Student: Which surface of barstar, the inhibitor of the ribonuclease barnase, does this 64-residue minibinder cover? The target is this Bacteroidota sequence: MEKQITIDGNRITSITSFYEEINRVFMTGEDWQLGNSLDAFNDLLYGGFGAIKSDEPVTLLWHNMDKSRQALGHAATRQYYEEKLLPESPFNKEHFREKLDELDRGEGQTYFDILLEIIADHPNIRLRPADE

The starting binder is: SEREERRKYAEIRRDKFSELKSKGLTQEEIKEEMRKLVAEIKENSDVYKIDPYDYNVDGYFKSK

Here is the predicted structure of the unmutated complex.
Amino acid sequence: MEKQITIDGNRITSITSFYEEINRVFMTGEDWQLGNSLDAFNDLLYGGFGAIKSDEPVTLLWHNMDKSRQALGHAATRQYYEEKLLPESPFNKEHFREKLDELDRGEGQTYFDILLEIIADHPNIRLRPADE
Amino acid sequence: SEREERRKYAEIRRDKFSELKSKGLTQEEIKEEMRKLVAEIKENSDVYKIDPYDYNVDGYFKSK
């Protein structure tokens, strides 16, 4: 039987609370936790640490996924890019300026869209929304 | 492919992290070694020369 892991979208109201839920669900067996990092989330899905064994097939059940989509929507995404553009930020300002401009024109991905794209890159993970 | 290259480097990072933990290093010592590894990856990989995500060792681990 394929392993099932449940993300409770009712707990997700922001980017920070998304990573709190990910840590609660995936990282209970570890003595460290993920920061608010898309790279950390991407690495988690390959498995080999946390709740997923390396390349283990997993059904990822996402309860109340529409609430998460709204919480990680335009406003959250805009704030995320603004943080990357702070003067002391080590990130590529030209890249993130372009992403912010795309978002402001209605052409960019939301943070939620980026998460879906990451999940889609992992063929061992089957994503299922629970409220559809 | 880009996906295959990202996976290979994710495994290298994972294996290095596991090695460092088995040696009993503190979290700050582990972060320092991981910064060196990430810098090597960025220098040697076309995929990582531009960071399309927020790839950053300090942000990868939750702050205490």
């Amino acid at each position: 039987m394929e392993k099932q892991i449940t993300i409770d979208g009712n707990r997700i109201t922001s980017i920070t609370s998304f990573y709190e839920e990910i840590n609660r669900v995936f990282m209970t067996g570890e003595d460290w936790q993920l920061g608010n990092s898309l790279d950390a989330f991407n690495d988690l899905l390959y498995g080999g640490f946390g709740a997923i064994k390396s390349d283990e097939p997993v059904t990822l059940l996402w309860h109340n996924m529409d609430k998460s989509r709204q919480a990680l929507g335009h406003a959250a995404t805009r704030q995320y890019y603004e943080e990357k553009l702070l003067p002391e930020s080590p990130f590529n300002k030209e890249h993130f300026r372009e992403k912010l401009d795309e978002l402001d024109r209605g052409e960019g991905q939301t943070y939620f869209d980026i998460l879906l794209e990451i999940i889609a890159d992992h063929p061992n993970i089957r994503l299922r929304p629970a409220d559809e | 492919s880009e996906r295959e290259e990202r996976r290979k480097y994710a495994e290298i990072r994972r294996d290095k992290f596991s090695e460092l933990k088995s040696k009993g290093l503190t979290q700050e010592e582990i972060k320092e070694e991981m910064r060196k590894l990430v810098a090597e990856i960025k220098e040697n990989s076309d995929v990582y020369k531009i960071d399309p995500y927020d790839y950053n060792v300090d942000g990868y681990f939750k702050s205490k």

Tutor: It covers an acidic helical face around the target's Asp39 and Asp43, bordered by Trp32, Tyr46, Phe91 and Ile118. Every structure and binding outcome here comes from computation, not experiment.

Student: True or false: mutating the binder with p.Tyr53Lys and p.Lys62His strengthens binding.

Tutor: False; predicted binding weakens. In the binder's loop, Tyr53 rests against the target's Leu38, Asp39 and Ile118, whereas lysine finds no lasting partner. His62 still touches the target's Gln33 but loses the backbone hydrogen bond. Either loss could matter.

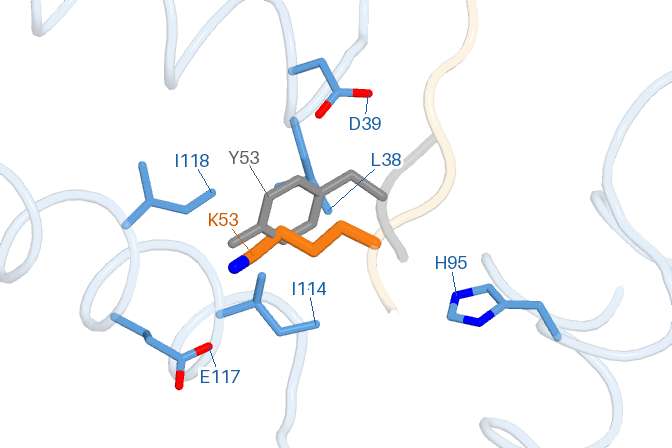
The p.Tyr53Lys mutation near the target's Leu38, Asp39 and Ile118, with the old side chain gray, the new one orange and target residues blue. Here and below, any dashes link polar atoms that lie close in one sampled model; a bond that most other predictions lack is treated as absent in the text.

Student: After p.Arg3Leu and p.Arg6Leu, does binding go down?

Tutor: Yes, in the model it does. Both leucines, in the binder's first helix, reach the target's Ile118, but Arg3's hydrogen bond to the target's Asp121 backbone disappears. Added hydrophobic contact apparently cannot replace arginines beside an acidic surface.

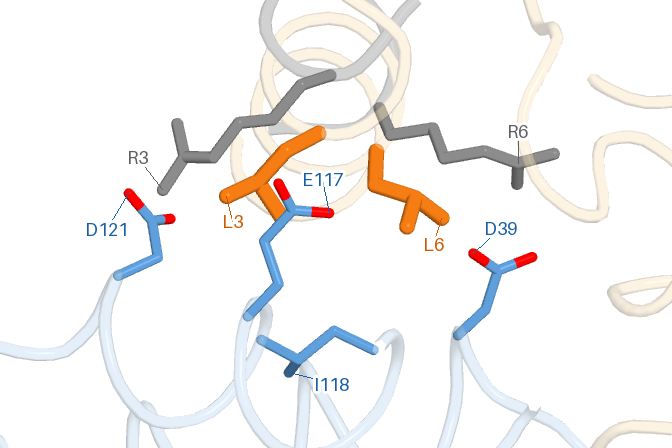
The p.Arg3Leu and p.Arg6Leu mutations near the target's Glu117, Ile118 and Asp121, with the old binder overlaid on the new pose.

Student: Is p.Arg6Ile with p.Arg13Met an improvement or a regression?

Tutor: A predicted regression, with no reliable pose to interpret. In the parent sequence, Arg6 only grazes the target's Tyr46, while Arg13 forms a salt bridge with its Asp43. Methionine cannot do that, which may contribute.

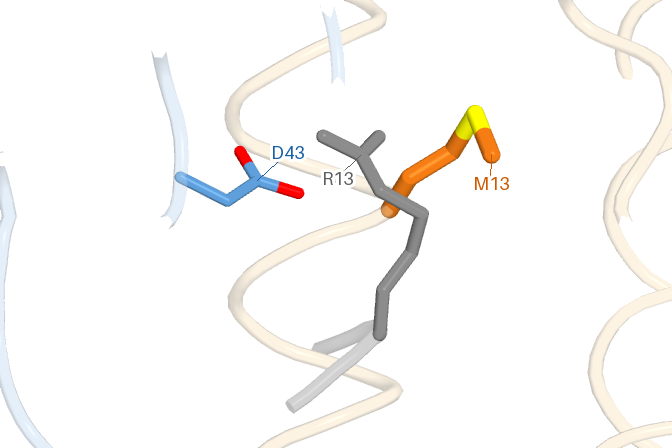
The p.Arg13Met mutation beside the target's Asp43.

Student: Do p.Glu11Ile and p.Gly59Ser leave binding intact?

Tutor: Yes, and predicted binding improves greatly, so this becomes the parent sequence. Helix residue Glu11 has no stable contact, whereas isoleucine lies against the target's Tyr46. Loop residue Ser59, like glycine, only skims the target, and the binder's Arg13 gains a salt bridge to Asp39. Covering an aromatic ring while shedding negative charge plausibly helps, though neither mutation is tested alone.

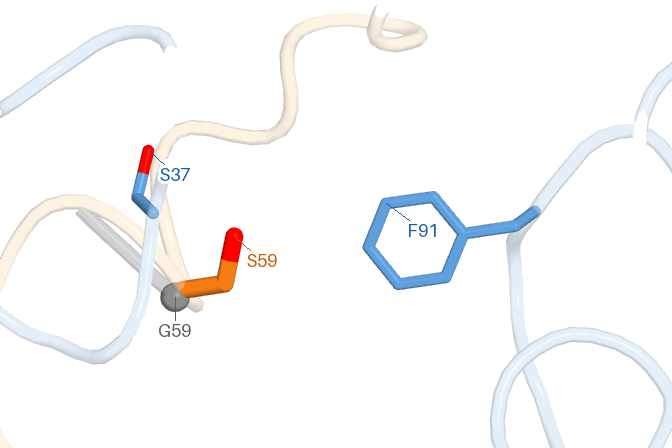
The p.Gly59Ser mutation near the target's Ser37 and Phe91.

Student: True or false: p.Tyr55Trp with p.Asn56Arg strengthens binding.

Tutor: False; computed binding is far weaker. In the loop, Trp55 adds a backbone hydrogen bond to the target's Asp39, and Arg56 bonds to its Pro90 backbone while staying against Phe91. However, the binder's Arg13 loses Asp39 and its Tyr53 loses Ile114, so the bulkier residues may disturb neighboring contacts.

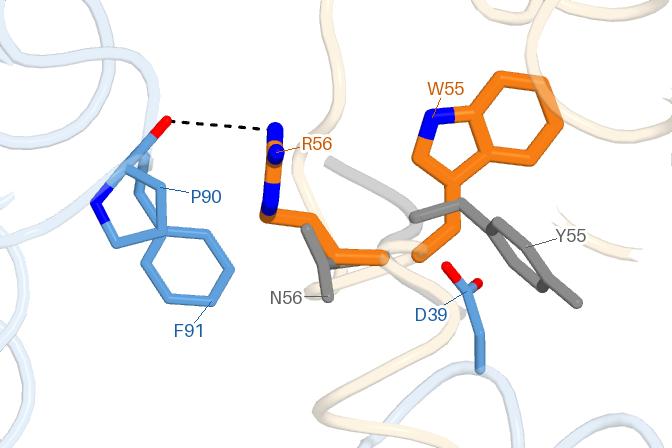
The p.Tyr55Trp and p.Asn56Arg mutations with the target's Asp39, Pro90 and Phe91.

Student: Does binding drop after p.Tyr53Ile and p.Tyr60Lys?

Tutor: Yes, steeply, according to the prediction, and the pose shifts. Ile53 keeps only the target's Asp39, giving up Leu38, Ile114 and Ile118. In the same loop, Lys60 forms a salt bridge with the target's Asp43 but loses tyrosine's contacts with Trp32 and Asp39. Matching charge seems a poor exchange for broad aromatic packing.

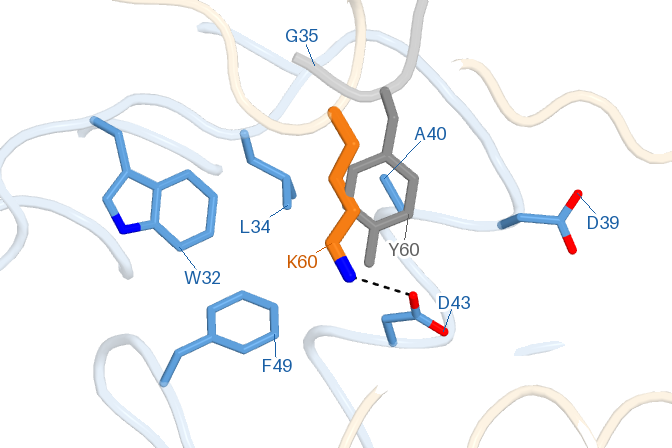
The p.Tyr60Lys mutation among the target's Trp32, Asp39, Asp43 and Phe49.

Student: Is p.Asp51Asn with p.Lys62Phe a step forward or back?

Tutor: A step back in the model, again with a shifted pose. Asn51 removes a negative loop charge near the target's Asp39, which ought to help. But Phe62 hardly reaches the target's Gln33, losing lysine's packing and backbone hydrogen bond, and that may outweigh the relief.

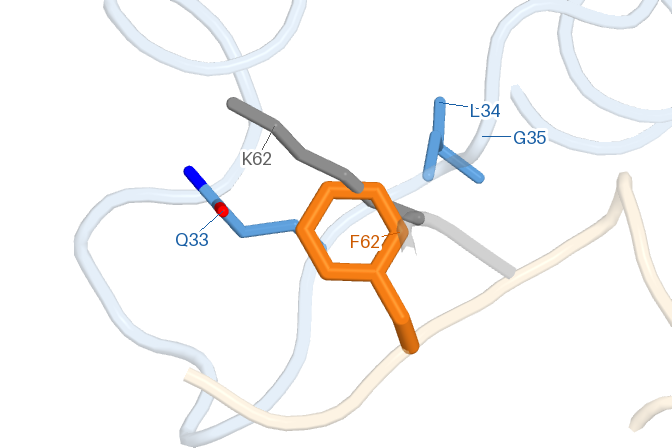
The p.Lys62Phe mutation beside the target's Gln33, Leu34 and Gly35.

Student: Does binding survive p.Phe17Trp and p.Lys21Arg?

Tutor: It is predicted to suffer. On the helix, Trp17 keeps the target's Trp32 and adds Phe49, while Arg21 switches the salt bridge from its Asp31 to Glu30. Those look reasonable, so the cost may lie elsewhere, including the binder's Arg13 losing Asp39.

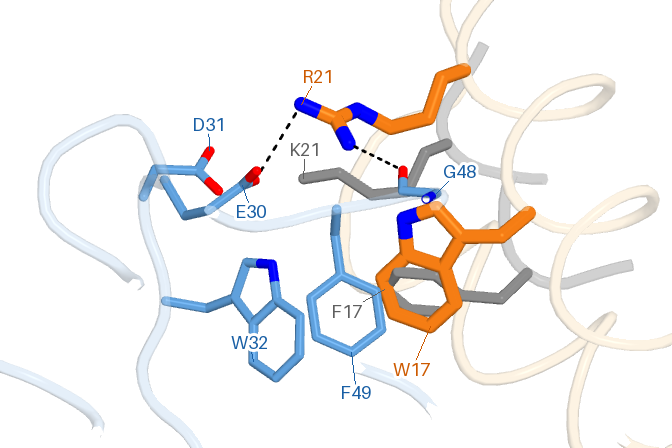
The p.Phe17Trp and p.Lys21Arg mutations near the target's Glu30, Asp31, Trp32 and Phe49.

Student: True or false: p.Tyr48Trp with p.Tyr53Arg tightens binding.

Tutor: False; modelled binding is much weaker. The binder's loop residue Tyr48 hydrogen-bonds to the target's Asn92 and touches His95; tryptophan merely rests on Asn92. Arg53 retains the target's Leu38 and Ile118 but loses Asp39 and Ile114. Both replacements seem to fit less closely.

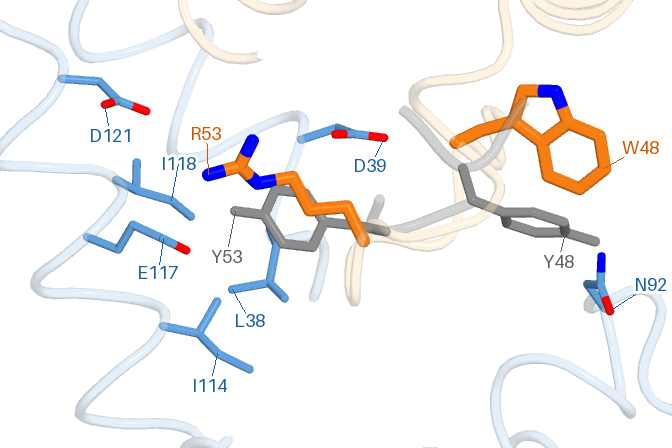
The p.Tyr48Trp and p.Tyr53Arg mutations with the target's Leu38, Asn92, Ile114 and Ile118.

Student: With p.Ser59Leu and p.Tyr60Thr, does binding go down?

Tutor: Yes, the predicted fall is large, and the binder repositions. Both new residues make backbone hydrogen bonds with the target's Gly35, but Thr60 packs only against Ala40. Threonine is probably too short to span the target's Trp32, Asp39 and Asp43 as tyrosine does.

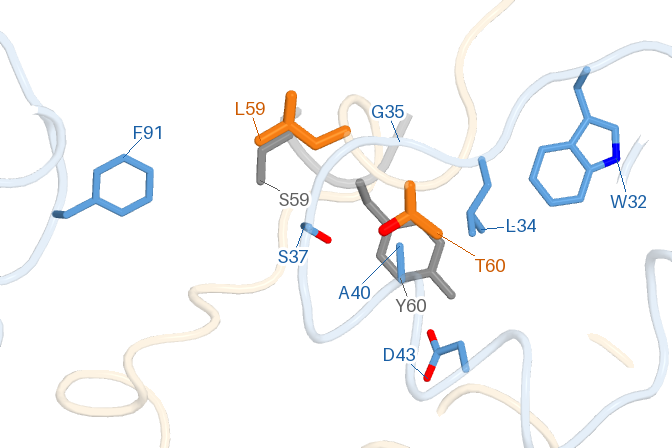
The p.Ser59Leu and p.Tyr60Thr mutations near the target's Trp32, Gly35, Ala40 and Asp43.

Student: Is p.Ala10Val with p.Lys21Gly an improvement or a regression?

Tutor: Neither; it is predicted to perform on par, and the parent sequence stays. Helix residue Val10 touches the target's Tyr46, as alanine does. Gly21 gives up the salt bridge to the target's Asp31, suggesting that bridge is dispensable, unless valine compensates.

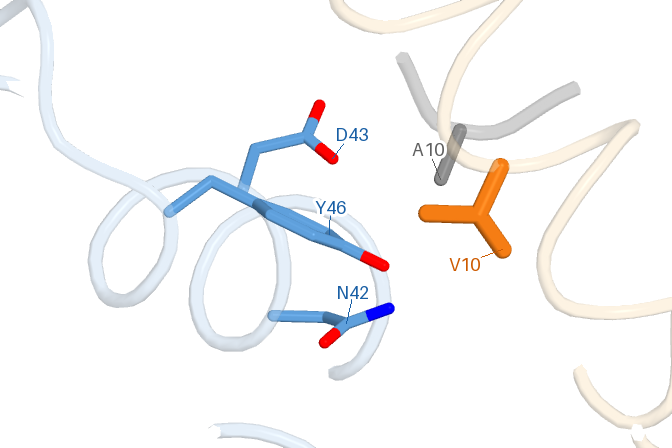
The p.Ala10Val mutation beside the target's Asn42, Asp43 and Tyr46.

Student: Do p.Ala10Lys and p.Tyr55His preserve binding?

Tutor: No, they severely impair predicted binding. Lys10 only brushes the target's Tyr46 and forms no salt bridge with nearby Asp43. His55 replaces packing against the target's Asp39 with a hydrogen bond. Both sites may prefer nonpolar contact, but their effects cannot be separated.

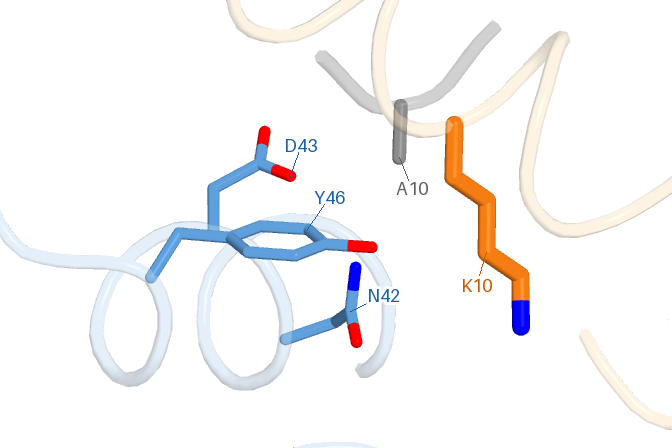
The p.Ala10Lys mutation near the target's Asn42, Asp43 and Tyr46.

Student: True or false: p.Arg14Lys with p.Val47Gly strengthens binding.

Tutor: True, predicted binding improves, and this becomes the parent sequence. On the helix, Lys14 keeps arginine's hydrogen bond to the target's Gly47 backbone and also nestles against its Asp43, Tyr46 and Phe49. The slimmer side chain may fit better there. Binder position 47 has no steady contact either way, though glycine could help indirectly by freeing the loop.

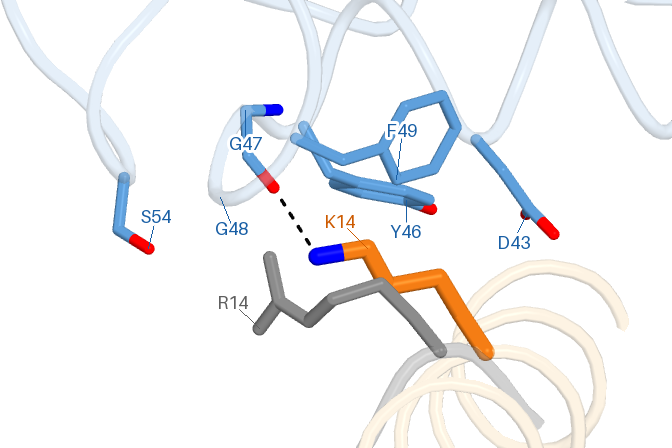
The p.Arg14Lys mutation among the target's Asp43, Tyr46, Gly47 and Phe49.

Student: Does binding decline after p.Arg3Met and p.Phe61Arg?

Tutor: Yes, sharply in the model, and the pose moves. Met3 touches the target's Glu117, Ile118 and Asp121 but cannot keep arginine's salt bridge to Asp121. In the loop, Arg61 scarcely meets the target's Trp32, where phenylalanine packs. Losing both a charge pair and an aromatic contact probably loosens the fit.

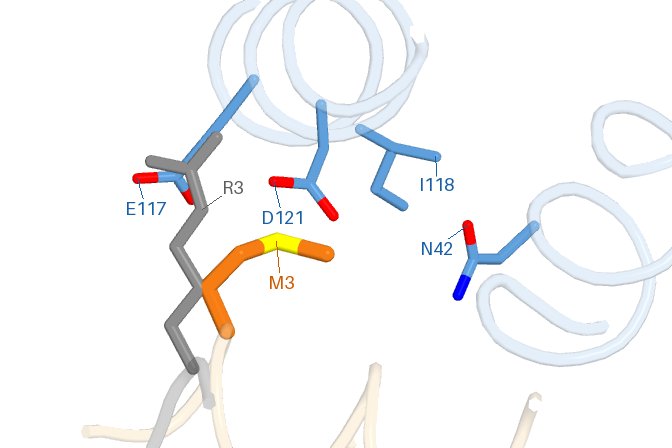
The p.Arg3Met mutation near the target's Glu117, Ile118 and Asp121, with the old binder overlaid on the new pose.

Student: Is p.Ser18Lys with p.Ser45Asp better or worse than the parent sequence?

Tutor: Far worse, by prediction. Neither serine has a stable target contact. Helix residue Lys18 gains a hydrogen bond to the target's Gly48 backbone, and loop residue Asp45 gains nothing. The contacts do not explain this drop.

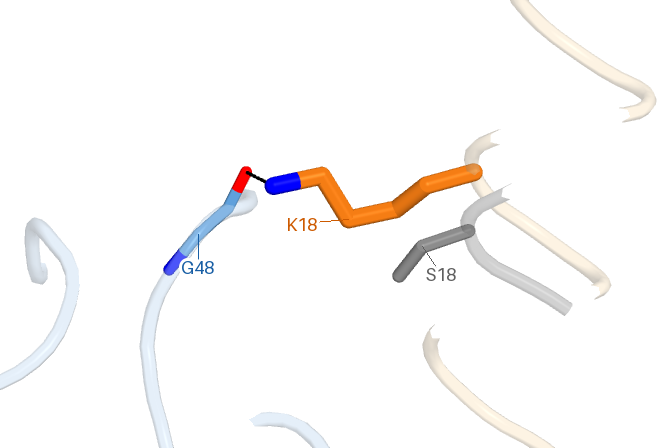
The p.Ser18Lys mutation beside the target's Gly48.

Student: Do p.Asp46Pro and p.Tyr53Arg leave binding intact?

Tutor: No, computed binding is greatly impaired. Arg53 again loses the target's Asp39 and Ile114. Binder position 46 has no lasting contact before or after, although proline could distort the loop. The repeated pattern points toward the missing tyrosine without isolating it.

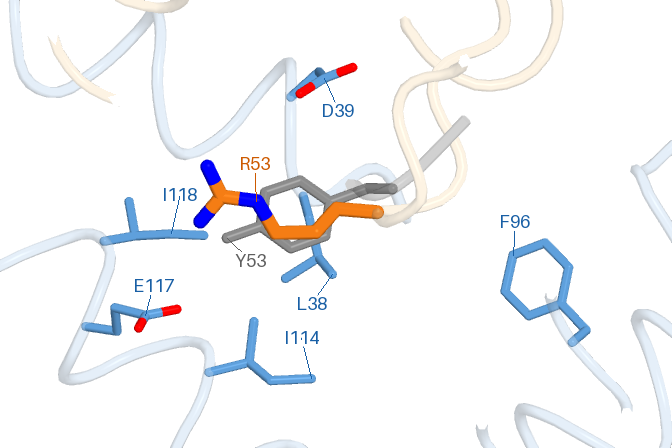
The p.Tyr53Arg mutation among the target's Leu38, Asp39, Ile114 and Ile118.

Student: Which design comes out best overall?

Tutor: The one carrying p.Glu11Ile, p.Arg14Lys, p.Val47Gly and p.Gly59Ser. It is predicted to bind far better than the start, with a confidently modelled interface. Its sequence is: SEREERRKYAIIRKDKFSELKSKGLTQEEIKEEMRKLVAEIKENSDGYKIDPYDYNVDSYFKSK

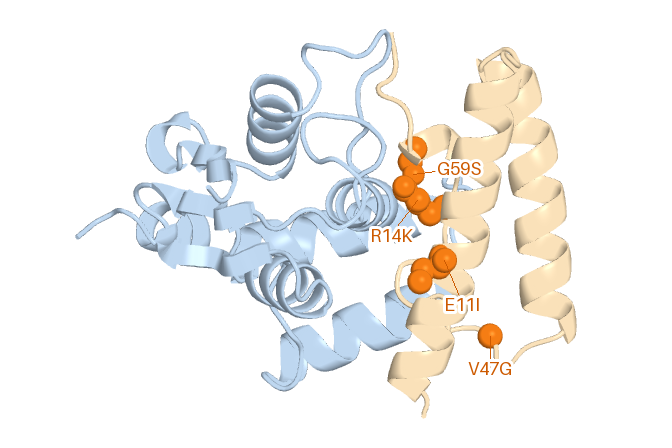
The final complex, with the target pale blue, the binder pale orange and side chains that differ from the start as orange spheres.

Student: What does this target want from a binder?

Tutor: The predictions favor aromatic packing supported by well-placed positive charges. The binder's Tyr53 covers the target's Leu38, Ile114 and Ile118, while its Tyr60 spans Trp32 to Asp43. Binder Phe17 and Phe61 also meet Trp32, Tyr48 meets Asn92 and His95, and Tyr55 meets Asp39. Along the helix, the models favor hydrophobic Ile11 and slender Lys14 against the target's Tyr46, with Arg3 and Arg13 pairing with its Asp121 and Asp39. Binder position 10 tolerates small nonpolar residues, and Lys21 looks optional.

The predictions argue against replacing the loop's aromatics, even with cations or tryptophan, against swapping the salt-bridging arginines for hydrophobic residues, and against losing Lys62's backbone bond to the target's Gln33. Because all the mutations come in pairs, each single-position preference remains an inference.